# Substitutions in a minibinder against a DUF1488 family protein

The target is a DUF1488 family protein from unclassified Polaromonas.

Target sequence: MESQNVEDHGEWLSFSLSHAGTTIPVRISREAMEEFFGAVPGPDSLKKAYEGDAEMIHARAADMVVAGKSYTPENPLVLGMEDF

Starting binder sequence: PPRSVEEVRADIARLRRAIRRIRELLAELARGGPSEDGEFFRRALEKQVGKLQRETAELERELARLL

The two are predicted to dock like this:
Amino acid sequence: MESQNVEDHGEWLSFSLSHAGTTIPVRISREAMEEFFGAVPGPDSLKKAYEGDAEMIHARAADMVVAGKSYTPENPLVLGMEDF
Amino acid sequence: PPRSVEEVRADIARLRRAIRRIRELLAELARGGPSEDGEFFRRALEKQVGKLQRETAELERELARLL
């Protein structure tokens, strides 16, 4: 379930999730990070919030993976305000 | 850095909304069928509620010091 390549894009955080032997690109919105995981305004705030709650974020993403669906960097698994 | 009363109150409200939302997710999972991913998510949600309750209590104490 652990994954890497965590990148702060300002308005979202991206990372890769290992799930069932597959690497899944994931994005989570800044709004969700601020509302649910304590991200503050400013640079690197998304990574810090992610580090504090990575287990919860990974668990939600894993639960949302649709079996058989192909996820790519162009069509990633997207988590937003509605998903928490 | 020092936080204002308004900032602490906003954080408490945010945490309480997050806890309410997590309890709604737990209820939704309880109505769904069993799955390994769902069980993992449920355990993470329960852990998160405990964490957020502790953080809320800390902020409530901080608010009391500011008032």

Every structure here, and every gain, loss or neutral effect, is computed rather than measured.

## Asp37Thr

Q: Asp37, in the binder's second helix, hydrogen-bonds to target His19 and rests against target Ala62. What does threonine do here?

A: The calculation disfavors it, and the starting design remains the baseline. The mutant cannot be placed reliably on the target, so its contacts are unknown. Threonine's short, neutral side chain may be a poor replacement for the carboxylate that meets His19.

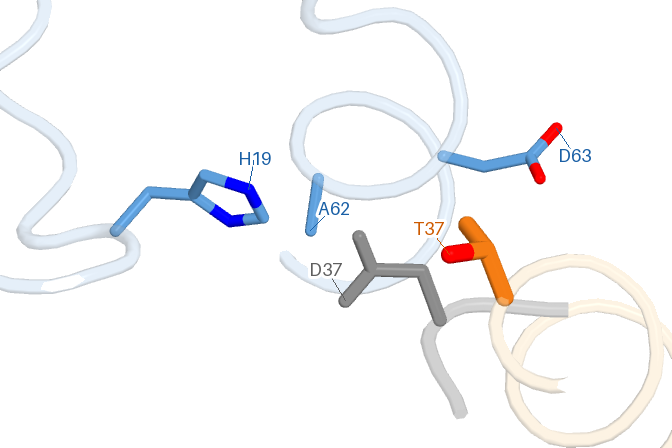
Asp37Thr near target His19, Ala62 and Asp63, with the old side chain in gray, the new one in orange and target residues in blue. Only one of the repeated predictions is pictured each time, with dashes for its possible hydrogen bonds; some don't hold up in repeat predictions, and the text doesn't count them.

## Gly32Arg

Q: Gly32 lies in the loop between the binder's helices and has no consistent contact with the target. What happens when it becomes arginine?

A: The modelled interface improves greatly, and this mutant becomes the baseline. Arg32 forms a salt bridge with target Asp63. Its length and positive charge probably let the loop use an acidic partner that glycine cannot reach.

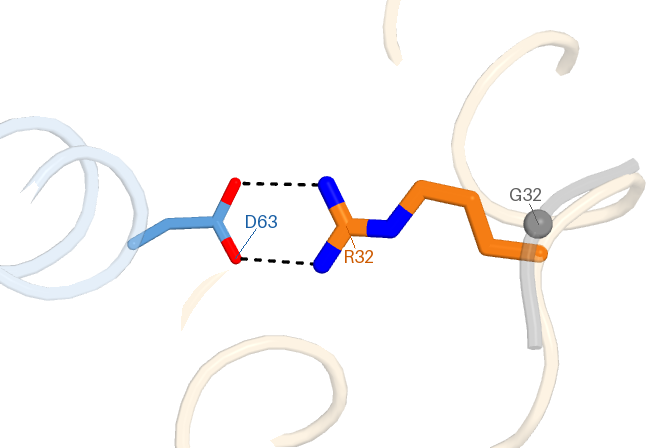
Gly32Arg shown with target Asp63.

## Gln48Phe

Q: Gln48, in the binder's second helix, hydrogen-bonds to target Asp53 and lies against target Met56. How does an aromatic ring compare with this amide?

A: Phenylalanine is favored by the calculation and is carried forward. The hydrogen bond goes, but the ring contacts target Phe37, Asp53 and Met56. Elsewhere, binder Ile22 reaches target Phe84, while binder Arg21 loses a hydrogen bond to the backbone of target Glu82. The added nonpolar packing seems to outweigh the polar losses.

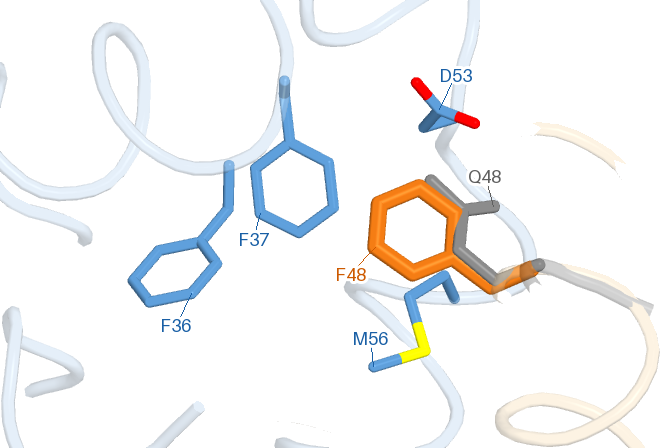
Gln48Phe among target Phe36, Phe37, Asp53 and Met56.

## Phe41Leu + Phe48Leu

Q: On the binder's second helix, Phe41 touches target Ala59, Arg60 and Asp63, and Phe48 touches target Phe37, Asp53 and Met56. What if both become leucine?

A: The modelled interface deteriorates sharply, so the baseline stays. Leu41 keeps the same partners, while Leu48 loses Asp53. Binder Arg21 and Ile22 also let go of target Phe84, suggesting a shift in how the first helix sits. This mutant alone cannot assign the cost to either substitution.

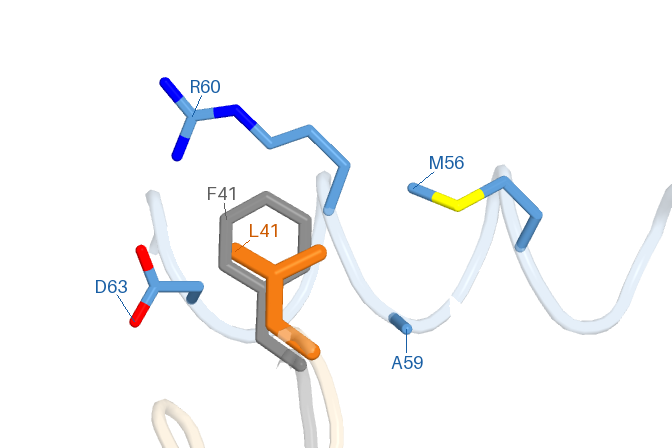
The Phe41Leu substitution of the pair, with target Met56, Ala59, Arg60 and Asp63.

## Phe48Gly

Q: Binder Phe48 spans target Phe37, Asp53 and Met56. What follows from removing its side chain altogether?

A: The calculation strongly disfavors glycine, and Phe48 stays. Gly48 only grazes Met56, and binder Ile22 loses target Phe84. Removing the ring probably leaves a nonpolar patch uncovered, and glycine may also loosen the helix.

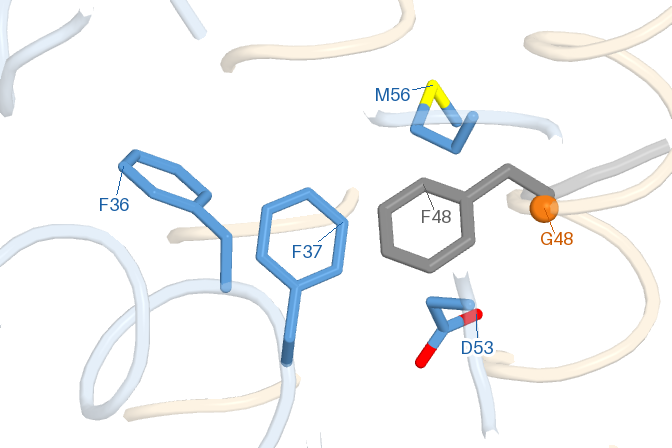
Phe48Gly beside target Phe36, Phe37, Asp53 and Met56.

## Arg17Glu

Q: Arg17, in the binder's first helix, makes a salt bridge with target Glu35. What does reversing its charge do?

A: The modelled interface deteriorates greatly, and the substitution is dropped. No dependable bound arrangement emerges. A likely cause is that an attractive pair becomes two neighboring negative charges.

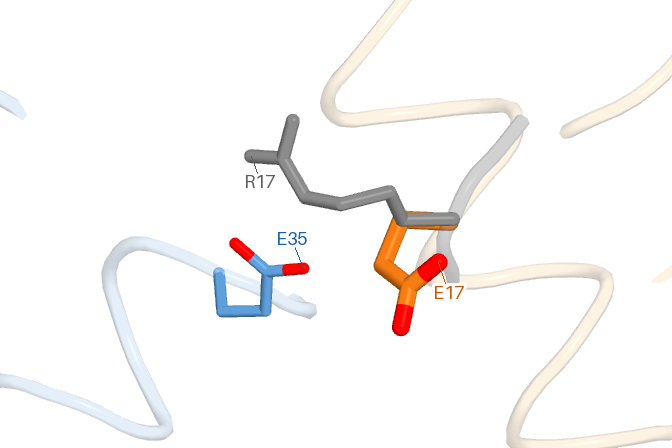
Arg17Glu next to target Glu35, with the mutant laid onto the baseline's pose.

## Phe48Leu

Q: With binder Phe41 left in place, how does leucine compare with the Phe48 ring that meets target Phe37, Asp53 and Met56?

A: It is heavily disfavored by the calculation, leaving the baseline unchanged. The mutant's placement is too uncertain to give contacts. Leucine may cover the patch less fully in this setting, and this substitution could account for much of the double leucine mutant's decline.

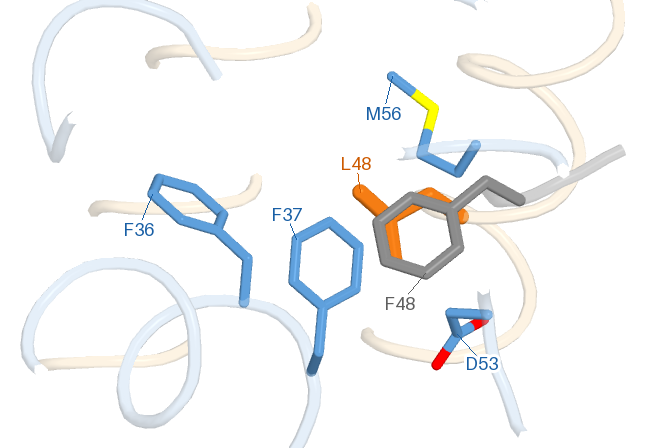
Phe48Leu with target Phe36, Phe37, Asp53 and Met56.

## Ala44Ile + Lys51Tyr

Q: In the binder's second helix, Ala44 touches target Met56, while Lys51 pairs with target Asp53 and hydrogen-bonds to the backbone of target Gly52. How do isoleucine and tyrosine fare together?

A: The modelled interface deteriorates severely, and neither is kept. There is no trustworthy pose to inspect. Isoleucine might crowd a close approach, and tyrosine gives up the positive charge, but their effects cannot be separated here.

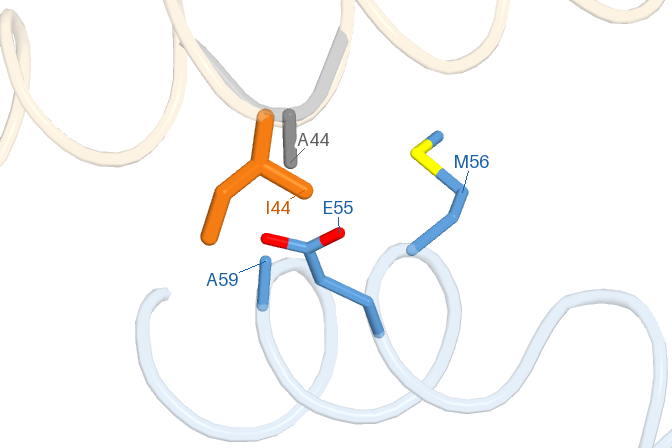
Ala44Ile near target Glu55, Met56 and Ala59, with the mutant laid onto the baseline's pose.

## Leu45Phe

Q: Leu45, in the binder's second helix, sits against target Met56. What does a larger, aromatic side chain do?

A: The calculation disfavors it by a wide margin, so leucine stays. Phe45 touches target Met56, Ala59, Arg60 and Asp63. However, the binder loses the Arg17 salt bridge to target Glu35, the Asp37 hydrogen bond to target His19 and the Leu25 contact with target Phe84. The ring may act as a wedge, gaining local contacts while displacing distant ones.

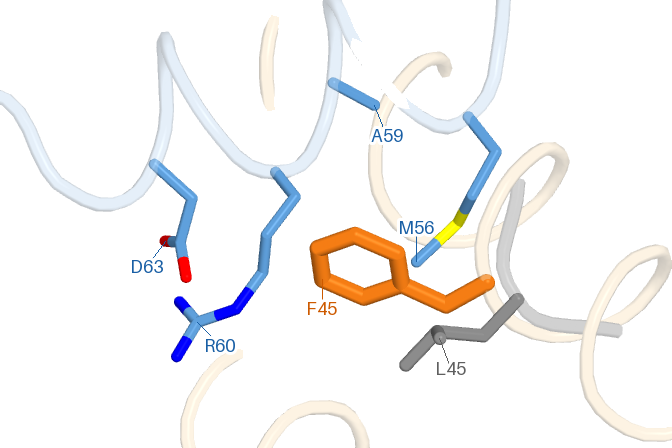
Leu45Phe alongside target Met56, Ala59, Arg60 and Asp63.

## Phe41Leu

Q: Binder Phe41 lies against target Ala59, Arg60 and Asp63. What does leucine do here when binder Phe48 is retained?

A: The modelled interface improves, giving a new baseline. Leu41 keeps the same partners, binder Leu25 gains target Arg60, and binder Ala44 loses target Met56. The smaller side chain may fit the target helix more easily. Together with the single Phe48Leu mutant, this points to position 48 as the source of the double leucine mutant's loss.

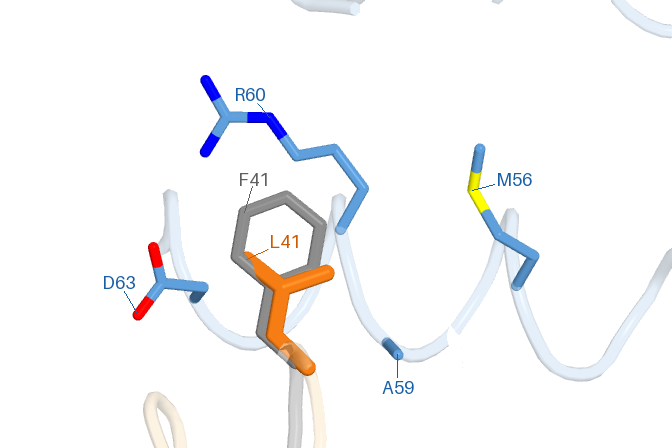
Phe41Leu beside target Met56, Ala59, Arg60 and Asp63.

## Lys51Asn

Q: Binder Lys51 forms a salt bridge with target Asp53 and a hydrogen bond to the backbone of target Gly52. What happens with the shorter, neutral asparagine?

A: The calculation is essentially indifferent, and the baseline keeps lysine. Asn51 makes no persistent target contact. Lysine's interactions may contribute little overall, as is common for charge pairs exposed to water.

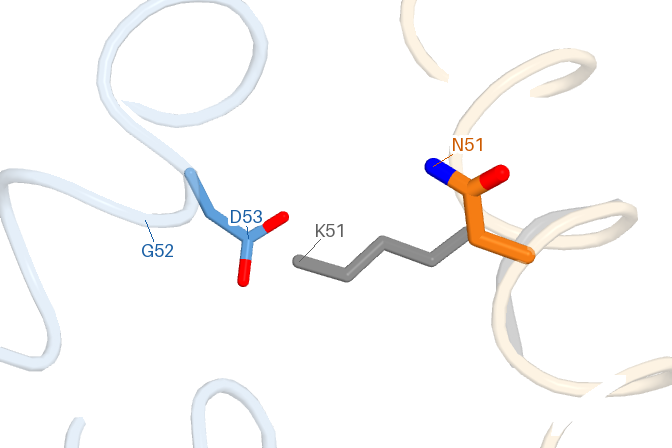
Lys51Asn near target Gly52 and Asp53.

## Arg14Tyr

Q: Arg14, in the binder's first helix, lies along target Glu35 and hydrogen-bonds to its backbone. How does tyrosine compare?

A: Tyrosine is strongly disfavored by the calculation and is not adopted. It still touches Glu35 and hydrogen-bonds to the backbones of target Glu35 and Phe36. Yet binder Arg17 loses its salt bridge, and binder Ala18 and Ile22 lose target Phe36 and Phe84, respectively. Accommodating the rigid ring probably disturbs the first helix's seating, and losing a positive charge near Glu35 may add to the cost.

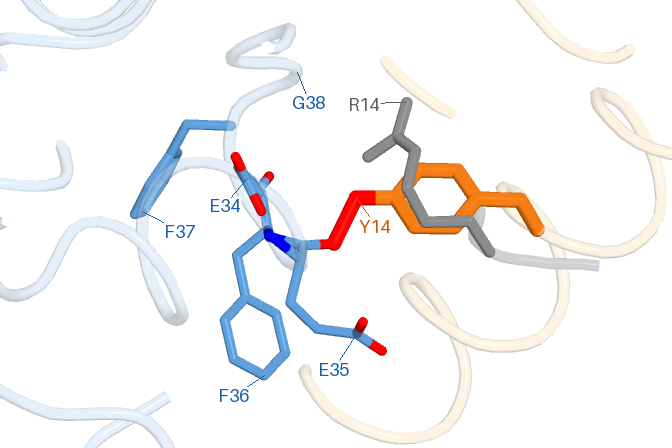
Arg14Tyr with target Glu34, Glu35, Phe36, Phe37 and Gly38.

## Leu45Val

Q: Binder Leu45 contacts target Met56. What is the effect of shortening it to valine?

A: The modelled interface holds about level, and the baseline is unchanged. Val45 still touches Met56. Binder Ala44 regains Met56 and binder Ile22 gains target Phe36, while binder Leu25 loses target Phe84. Leucine's full length appears unnecessary.

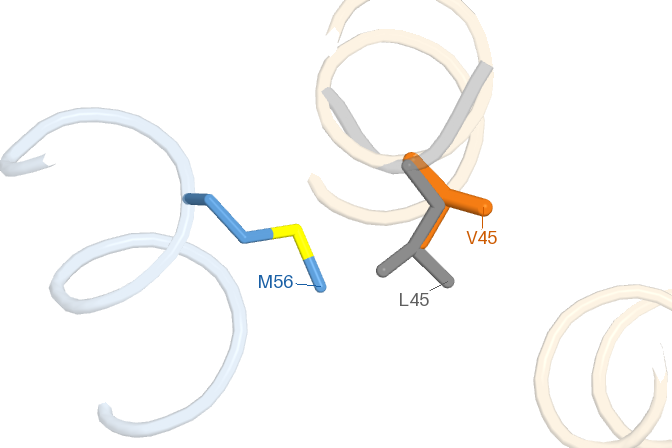
Leu45Val next to target Met56.

## Pro1Ser + Leu45Ala

Q: Pro1, at the binder's amino terminus, has no regular target contact, while binder Leu45 touches target Met56. What do serine and alanine do together?

A: The pair is favored by the calculation, and both enter the baseline. Ser1 likewise has no regular partner, and Ala45 keeps Met56. Binder Leu41 now reaches Met56 and binder Phe40 and Ala44 reach target Glu55, though binder Leu25 loses target Phe84. Alanine may let the second helix settle closer, but neither substitution is tested alone, so the gain belongs to the pair.

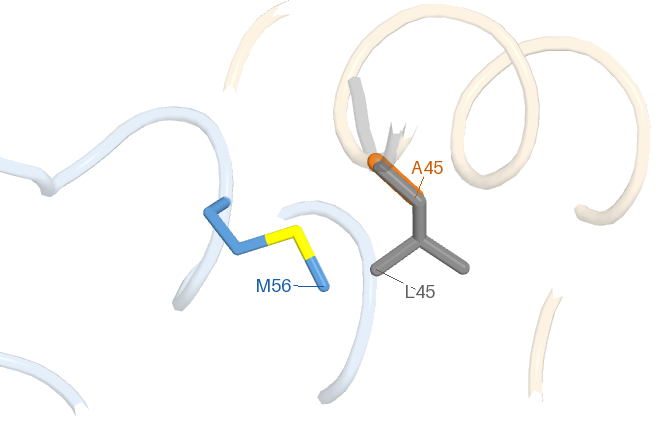
The Leu45Ala substitution of the pair, with target Met56.

## Phe40Glu

Q: Phe40, in the binder's second helix, rests on target Glu55 and Ala59. What if a carboxylate replaces the ring?

A: The modelled interface neither improves nor deteriorates appreciably, and Phe40 stays. Glu40 only brushes Ala59. The ring's contacts seem dispensable, perhaps because a side chain here can turn toward water.

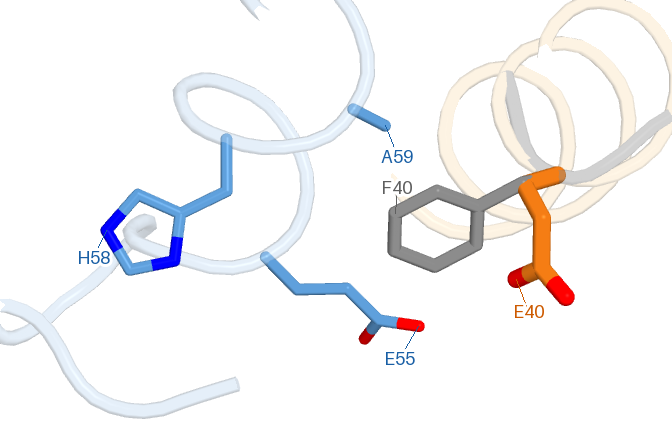
Phe40Glu near target Glu55, His58 and Ala59.

## Phe48Leu with Ser1, Leu41 and Ala45

Q: Binder Phe48 still touches target Phe37, Asp53 and Met56. How does leucine fare now that the baseline carries Ser1, Leu41 and Ala45?

A: The calculation finds little difference, and the baseline retains Phe48. Leu48 contacts Phe37 and Met56 but loses Asp53, while binder Arg14 gains a hydrogen bond to the backbone of target Glu34. A substitution that is very costly in the earlier setting is thus tolerated here. Altered packing along the second helix may reduce its reliance on the ring, although the contacts do not settle this.

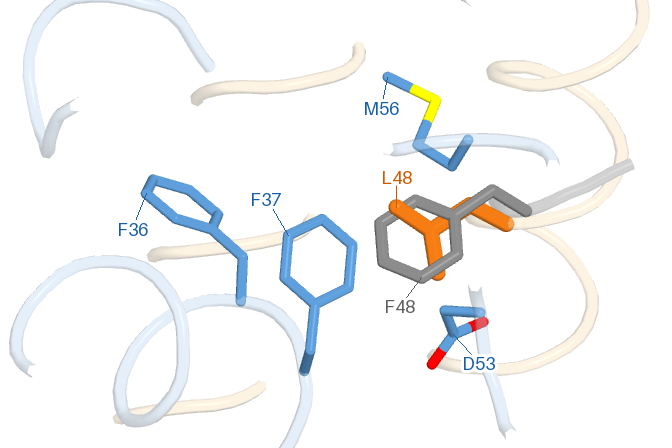
Phe48Leu in this baseline, with target Phe36, Phe37, Asp53 and Met56.

## The best design

The best design combines Pro1Ser + Gly32Arg + Phe41Leu + Leu45Ala + Gln48Phe. The calculation favors it greatly over the start, and its interface is predicted with confidence.

Final binder sequence: SPRSVEEVRADIARLRRAIRRIRELLAELARRGPSEDGEFLRRAAEKFVGKLQRETAELERELARLL

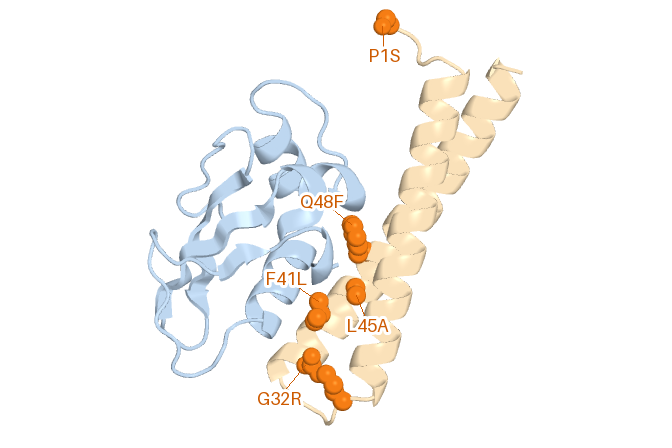
The whole final complex, with the target in pale blue, the binder in pale orange and the side chains that differ from the start as orange spheres.

## What this target wants from a binder

The predictions favor positive charges at particular points on this acidic site. Binder Arg14 and Arg17 engage target Glu35, and Arg32 reaches from the binder's loop to target Asp63. Aspartate is preferred to threonine at binder position 37, facing target His19. Binder Ala18, Arg21 and Ile22 cover target Phe36 and Phe84, and binder Lys47 pairs with target Glu55, though no substitutions test these positions.

Along the target helix carrying Met56, the predictions favor a close fit. That means leucine over phenylalanine at binder position 41 and a modest aliphatic side chain at 45, with alanine at both 44 and 45 in the best design. Position 48 needs a substantial hydrophobic group against target Phe37 and Met56. Phenylalanine is the most dependable choice, since leucine matches it only in the final setting. Binder positions 40 and 51 appear more permissive, accepting glutamate and asparagine, respectively.

In the binder, the predictions argue against a negative charge at 17, tyrosine at 14, phenylalanine at 45, glycine at 48, and Ile44 combined with Tyr51. They also suggest judging a substitution across the whole interface, because a side chain can gain neighbors while the binder loses contacts elsewhere.